User: The target is 6-carboxy-5,6,7,8-tetrahydropterin synthase.

Target sequence: MYQLAICRDFIAQHYLVGGDWGAENQRHSHHYRVEIQIEHDRLDSHGYLIDIVDLENALSAVIERFKDVTLNDLSEFDGLNPSLEHFARIIHEGLQSRLDFGEQKLIVKLWENERDWAGYRE

Starting nanobody, numbered sequentially along the chain: QVQLVESGGGLVQPGGSLRLSCAASRSLSSFAIVGWYRQAPGKERESVASHLRTGVTYYADSVKGRFTISRDNAKNTVYLQMNSLKPEDTAVYYCTTEELKTFKPSWGQGTQVTVSS

Model: All the structures here are predictions, and every effect on binding is computed from them rather than measured.

User: The first trial is V56I, in the binder's CDR2, where valine rests against target E93. What happens?

Model: The mutation is computed to be neutral, so valine stays. Isoleucine meets the same E93, and its extra carbon finds no new partner.

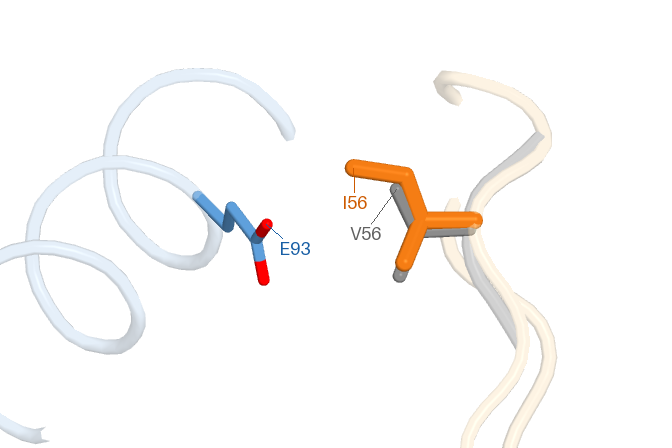
V56I beside target E93, with the old side chain in gray, the new one in orange and target residues in blue. Dashes in these pictures mark polar contacts in a single prediction; the discussion ignores those that don't recur across predictions.

User: What about Y59R? This CDR2 tyrosine only grazes target S75 and D78.

Model: It is computed to be favorable, and R59 becomes part of the best design so far. Arginine grazes the same two residues, while binder K64 stops packing against D78. A positive charge might suit the nearby acidic D78, but R59 forms no salt bridge, so the contacts don't explain the gain.

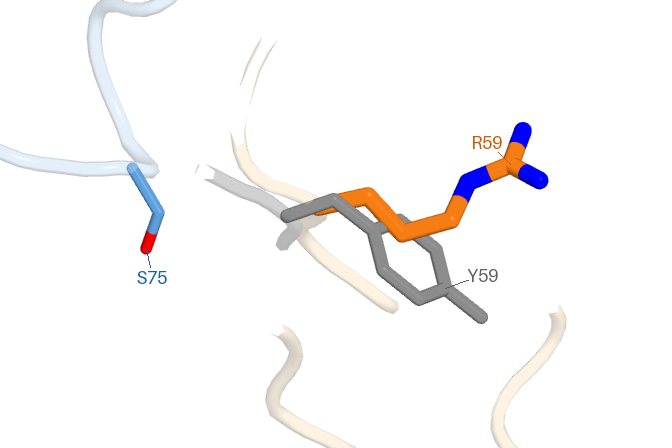
Y59R near target S75.

User: With R59 in place, how does V56I fare? The valine still sits on target E93.

Model: Again the computed effect is neutral, and V56 remains. Isoleucine keeps the E93 contact, and binder S47 picks up a hydrogen bond to target R65, with no overall benefit. Either side chain seems adequate here.

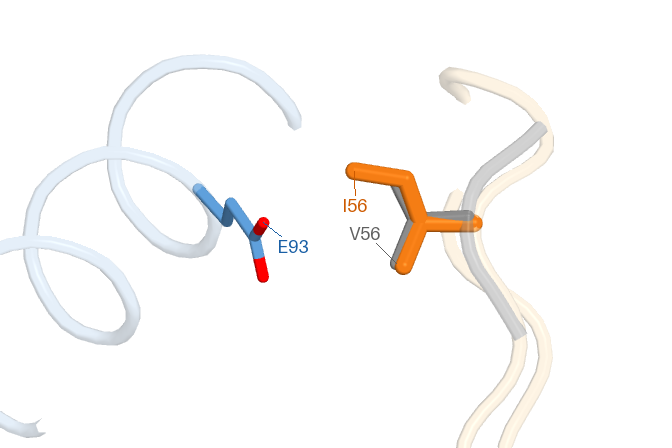
V56I next to target E93.

User: Next is S50L in CDR2. The serine makes only faint contact with target S75.

Model: This mutation is computed to be favorable and is carried forward. Leucine reaches target R65 and E76 as well as S75, all lightly, and binder R53 packs against target S97. The larger nonpolar side chain may fill space that serine leaves empty.

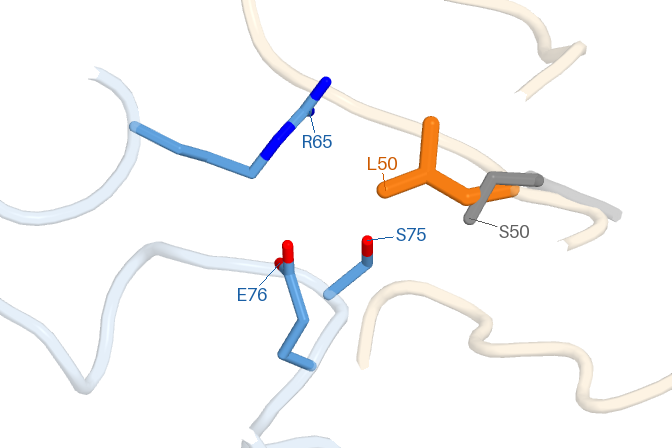
S50L with target R65, S75 and E76.

User: And R53S? This CDR2 arginine hydrogen-bonds to the backbone of target Q96, S97 and L99. It also lies against S97 and bonds to it through its own backbone.

Model: That is computed to be strongly unfavorable, and R53 stays. The variant has no reliably predicted placement on the target. Arginine can donate several hydrogen bonds to the carbonyls exposed where a helix ends, and serine is probably far too short to replace it.

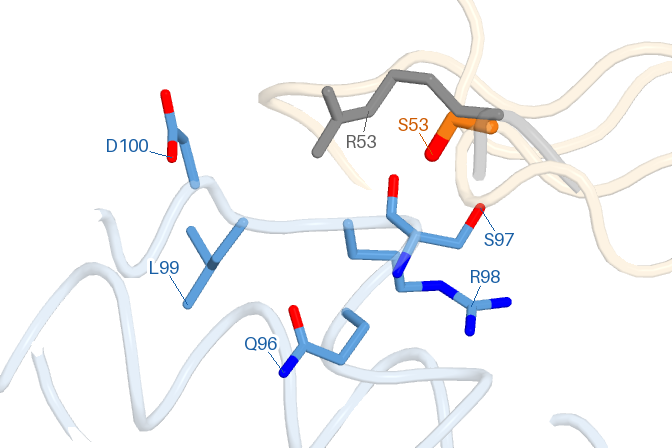
R53S overlaid on the earlier pose, with target Q96, S97, R98, L99 and D100.

User: Its neighbor T54 leans on target Q96. What does T54L do?

Model: Leucine is computed to be highly unfavorable, so threonine is kept. No dependable complex emerges. The extra bulk may crowd the target helix or disturb the turn that presents binder R53.

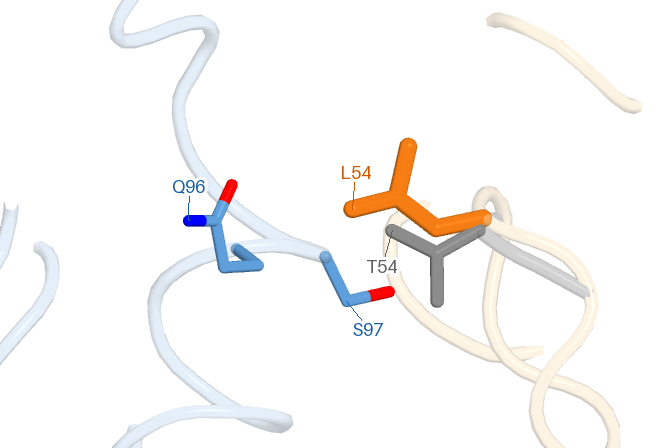
T54L overlaid on the earlier pose, with target Q96 and S97.

User: How about L50M, where leucine brushes target R65, S75 and E76?

Model: The swap is computed to be neutral, leaving L50 in place. Methionine packs more fully against R65 and E76, yet gains nothing by it. Both residues are larger and less polar than serine, which may be all this spot asks for.

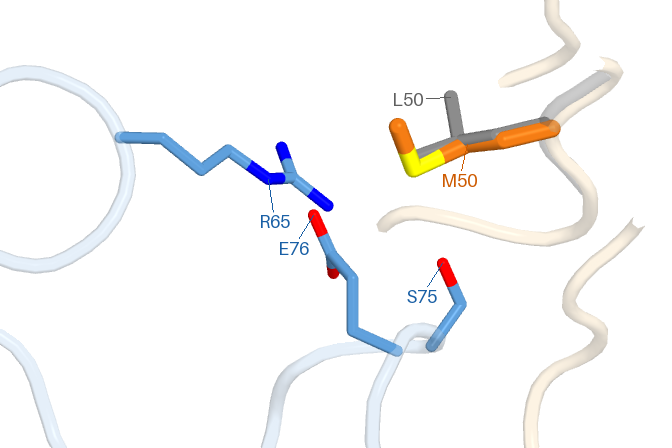
L50M among target R65, S75 and E76.

User: In CDR3, L100 lies against target R98. What comes of L100E?

Model: A large unfavorable effect is computed, and L100 is retained. Although opposite in charge to R98, glutamate makes no lasting contact with the target. Binder R53 loses its hydrogen bond to target L99, and binder Y58 its bond to target E93. New packing of binder T54 on target S97 and binder D61 on target D78 doesn't compensate. Leucine probably supplies a nonpolar surface for the arginine to rest on, whereas glutamate prefers water.

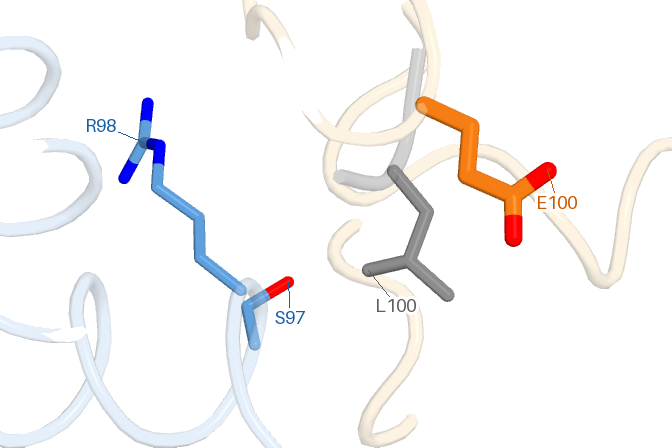
L100E near target S97 and R98.

User: Also in CDR3, F103 packs against target N57, A58, A61 and R98. What is predicted for F103Y?

Model: Tyrosine is computed to be favorable and joins the best design so far. It keeps all four contacts and adds a hydrogen bond to the backbone of R98. That is the likely benefit, since the ring still covers the alanines while its hydroxyl finds a partner. Elsewhere, binder D61 no longer sits close to the like-charged target D78, which may also help.

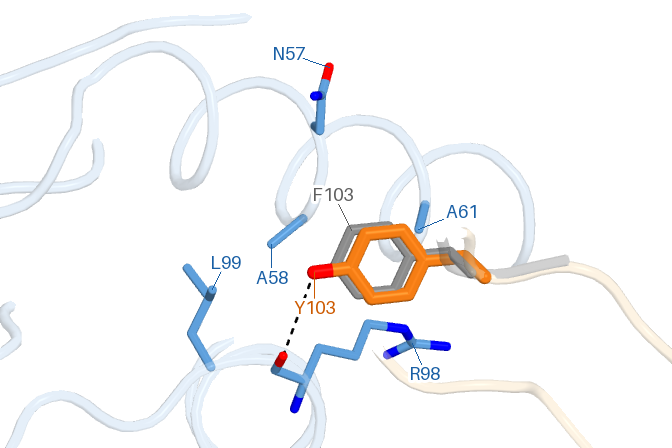
F103Y with target N57, A58, A61, R98 and L99.

User: Binder E98, in CDR3, forms a salt bridge with target R98. What about E98K?

Model: The charge reversal is computed to be very unfavorable, so glutamate stays. The binder's position on the target becomes uncertain. Lysine cannot make that salt bridge and would presumably be repelled by the arginine.

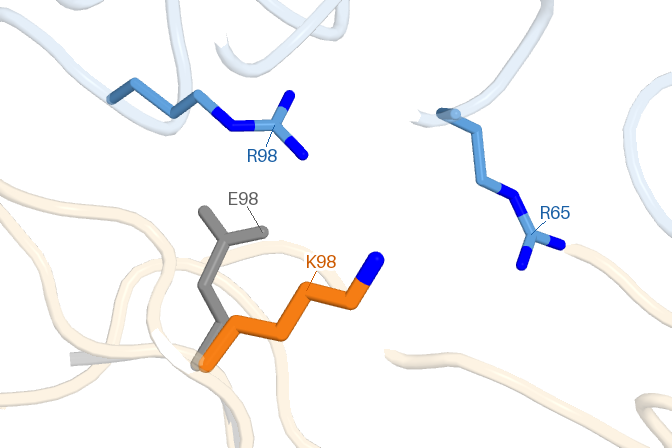
E98K overlaid on the earlier pose, with target R65 and R98.

User: In CDR2, L52 nestles against target E93 and S97. How does L52I turn out?

Model: It is computed to be strongly unfavorable, and leucine is kept. No credible binding arrangement is predicted. The two residues are the same size, so shape is the likely issue: isoleucine branches right beside the backbone and may fit poorly against the helix.

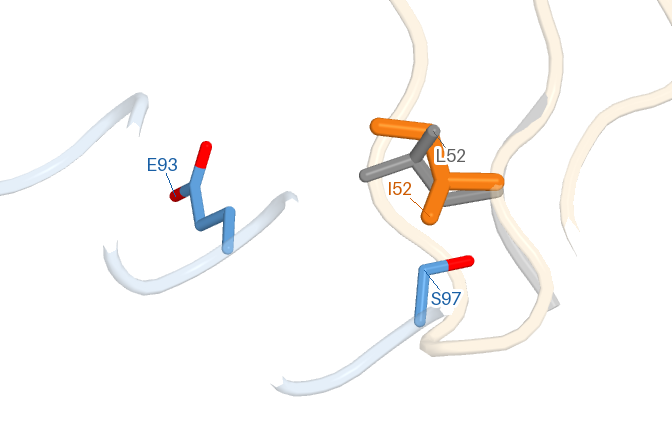
L52I overlaid on the earlier pose, with target E93 and S97.

User: Then Y58P. This CDR2 tyrosine packs against target S75 and E76 and hydrogen-bonds to target E93.

Model: Proline is computed to be unfavorable, and Y58 remains. Only the E76 contact survives, and binder V56 also comes away from E93. Proline has neither the reach nor the hydroxyl to link the two patches, which probably accounts for the loss.

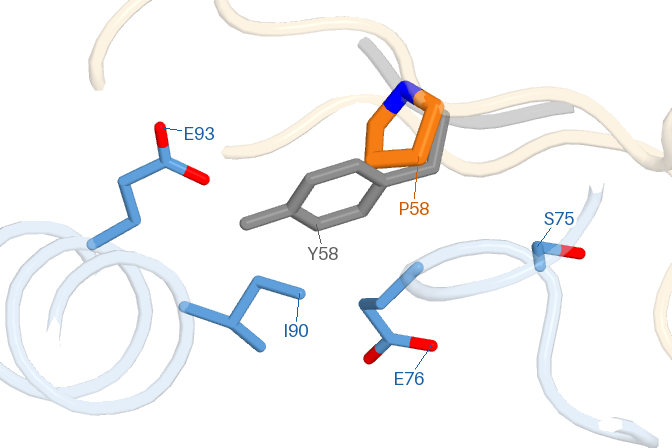
Y58P with target S75, E76, I90 and E93.

User: What does L52V do to the leucine resting on target E93 and S97?

Model: Valine is computed to be very unfavorable, so L52 stays. The prediction cannot settle on a complex. Valine shares isoleucine's early branch and is shorter too, supporting the inference that leucine's particular shape matters.

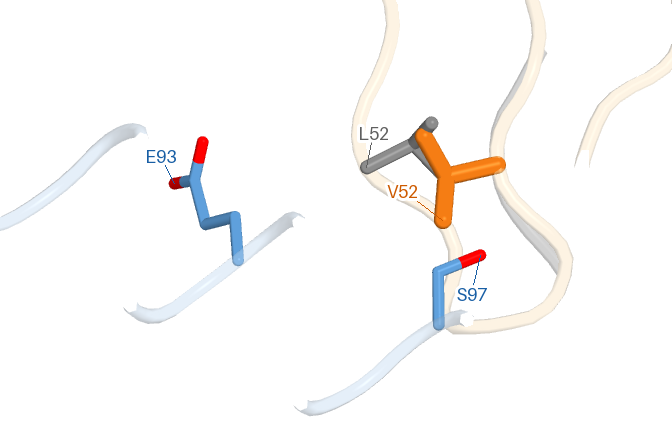
L52V overlaid on the earlier pose, with target E93 and S97.

User: R59Y restores the starting residue, where arginine just skims target S75 and D78. What is the result?

Model: The reversion is computed to be neutral, and R59 is kept. Tyrosine skims the same pair. Arginine's earlier advantage doesn't show with L50 and Y103 present, so it either depends on context or was never robust.

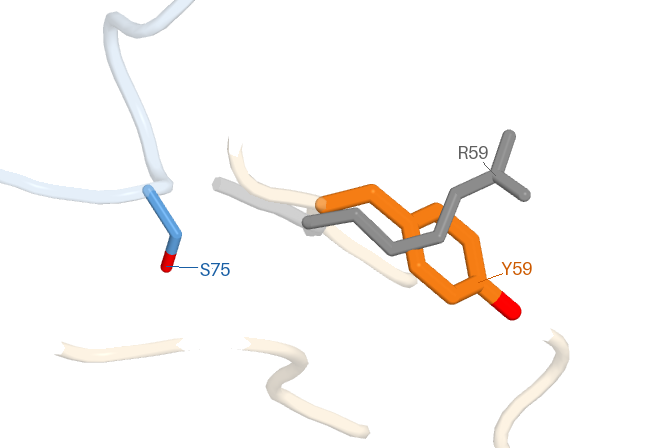
R59Y near target S75.

User: And E98Y, replacing the binder glutamate that pairs with target R98?

Model: That mutation is computed to be highly unfavorable, and E98 stays. No trustworthy placement is found. With uncharged tyrosine faring badly as well as lysine, losing the salt bridge is the likeliest shared cause.

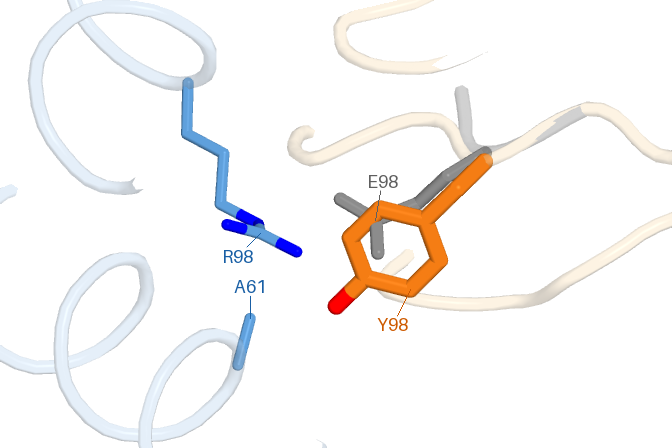
E98Y overlaid on the earlier pose, with target A61 and R98.

User: Binder Y103 covers target N57, A58, A61 and R98, and bonds to the R98 backbone. How does Y103Q compare?

Model: Glutamine is computed to be strongly unfavorable, so tyrosine remains. The modelled complex is unreliable. Glutamine can form hydrogen bonds but lacks a broad flat face, suggesting that the ring's packing is the main contribution.

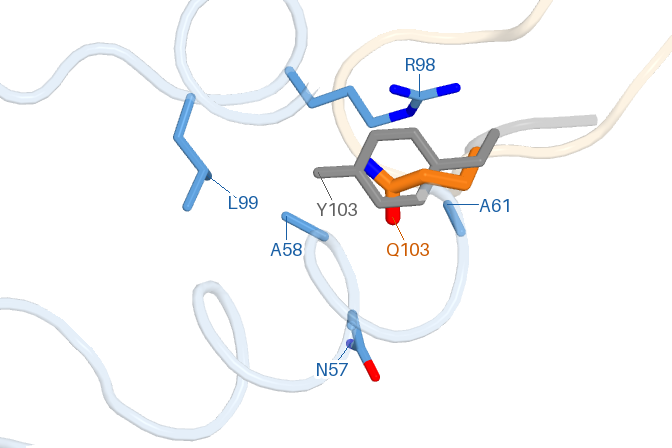
Y103Q with target N57, A58, A61, R98 and L99.

User: What about Y58L, at the tyrosine spanning target S75, E76 and E93?

Model: The computed effect is unfavorable and large, and Y58 is retained. The variant has no convincing docked position. Like proline, leucine lacks the aromatic ring and the hydroxyl for E93, though the contacts don't explain why it fares worse than proline.

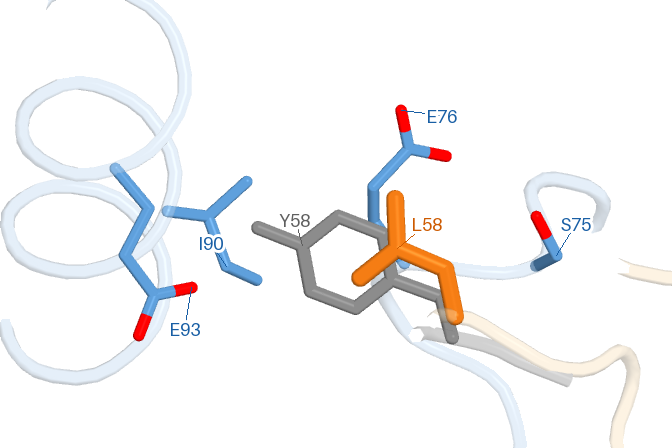
Y58L overlaid on the earlier pose, with target S75, E76, I90 and E93.

User: Now Y103R, at the ring lying on target N57, A58, A61 and R98.

Model: Arginine is computed to be very unfavorable, and Y103 stays. The binder adopts a different pose, with R103 packing against target H30 and E112 and hydrogen-bonding to the backbone of target H31 and E112. A positive charge probably suits neither the alanines nor R98, and the new contacts don't make up for leaving them.

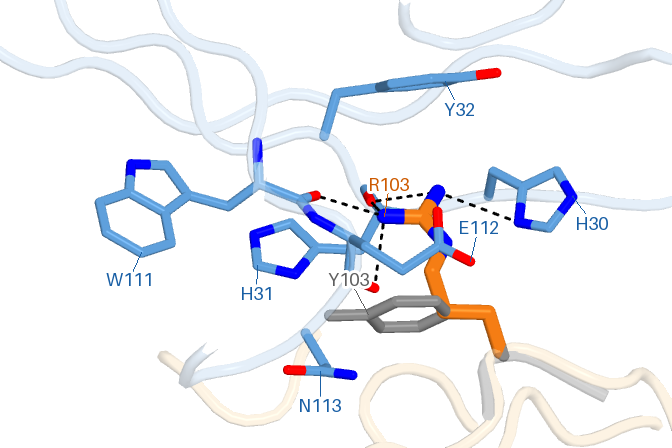
Y103R with the old binder overlaid on the new pose, showing target H30, H31, Y32, W111, E112 and N113.

User: And Y103D, with tyrosine making those same four contacts and its bond to target R98?

Model: Aspartate is computed to be strongly unfavorable, so tyrosine is kept. No well-defined complex is predicted. Its charge could complement R98, but such a short, polar side chain is unlikely to cover the alanines as a ring does.

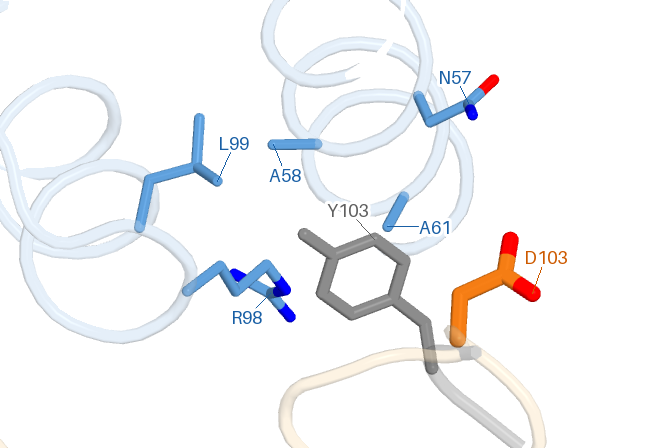
Y103D overlaid on the earlier pose, with target N57, A58, A61, R98 and L99.

User: Which design is best overall?

Model: The one carrying S50L, Y59R and F103Y. It is computed to be far more favorable than the start, with a confidently predicted interface.

Its sequence is: QVQLVESGGGLVQPGGSLRLSCAASRSLSSFAIVGWYRQAPGKERESVALHLRTGVTYRADSVKGRFTISRDNAKNTVYLQMNSLKPEDTAVYYCTTEELKTYKPSWGQGTQVTVSS

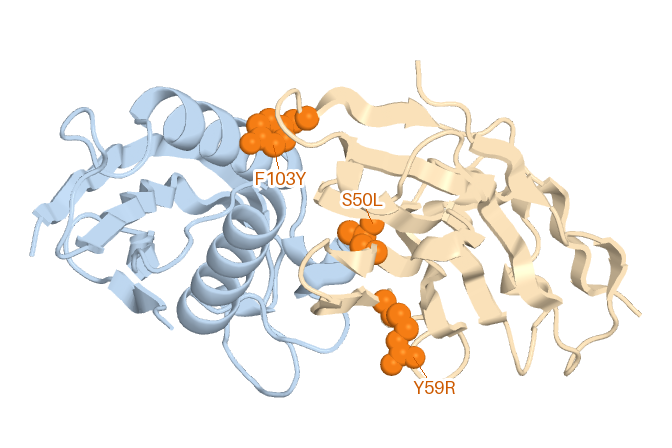
The final complex, with the target in pale blue, the binder in pale orange and side chains that differ from the start as orange spheres.

User: What does this target want from a binder?

Model: The predictions favor a close grip on the target helix running through E93, Q96, S97 and R98. Target R98 is best met by the binder's acidic E98, nonpolar L100 and aromatic residue 103, preferably tyrosine, which also covers target A58 and A61.

In CDR2, they favor arginine at 53 for the backbone at the helix end, leucine at 52, compact threonine at 54, and tyrosine at 58 to connect target E93 with S75 and E76. Binder positions 50, 56 and 59 are more forgiving, accepting leucine or methionine, valine or isoleucine, and arginine or tyrosine, respectively.

They disfavor shortening binder R53, putting leucine at 54 or an early branch at 52, removing the rings at 58 and 103, giving up the acid at 98, and trading packing for charge at 100 or 103.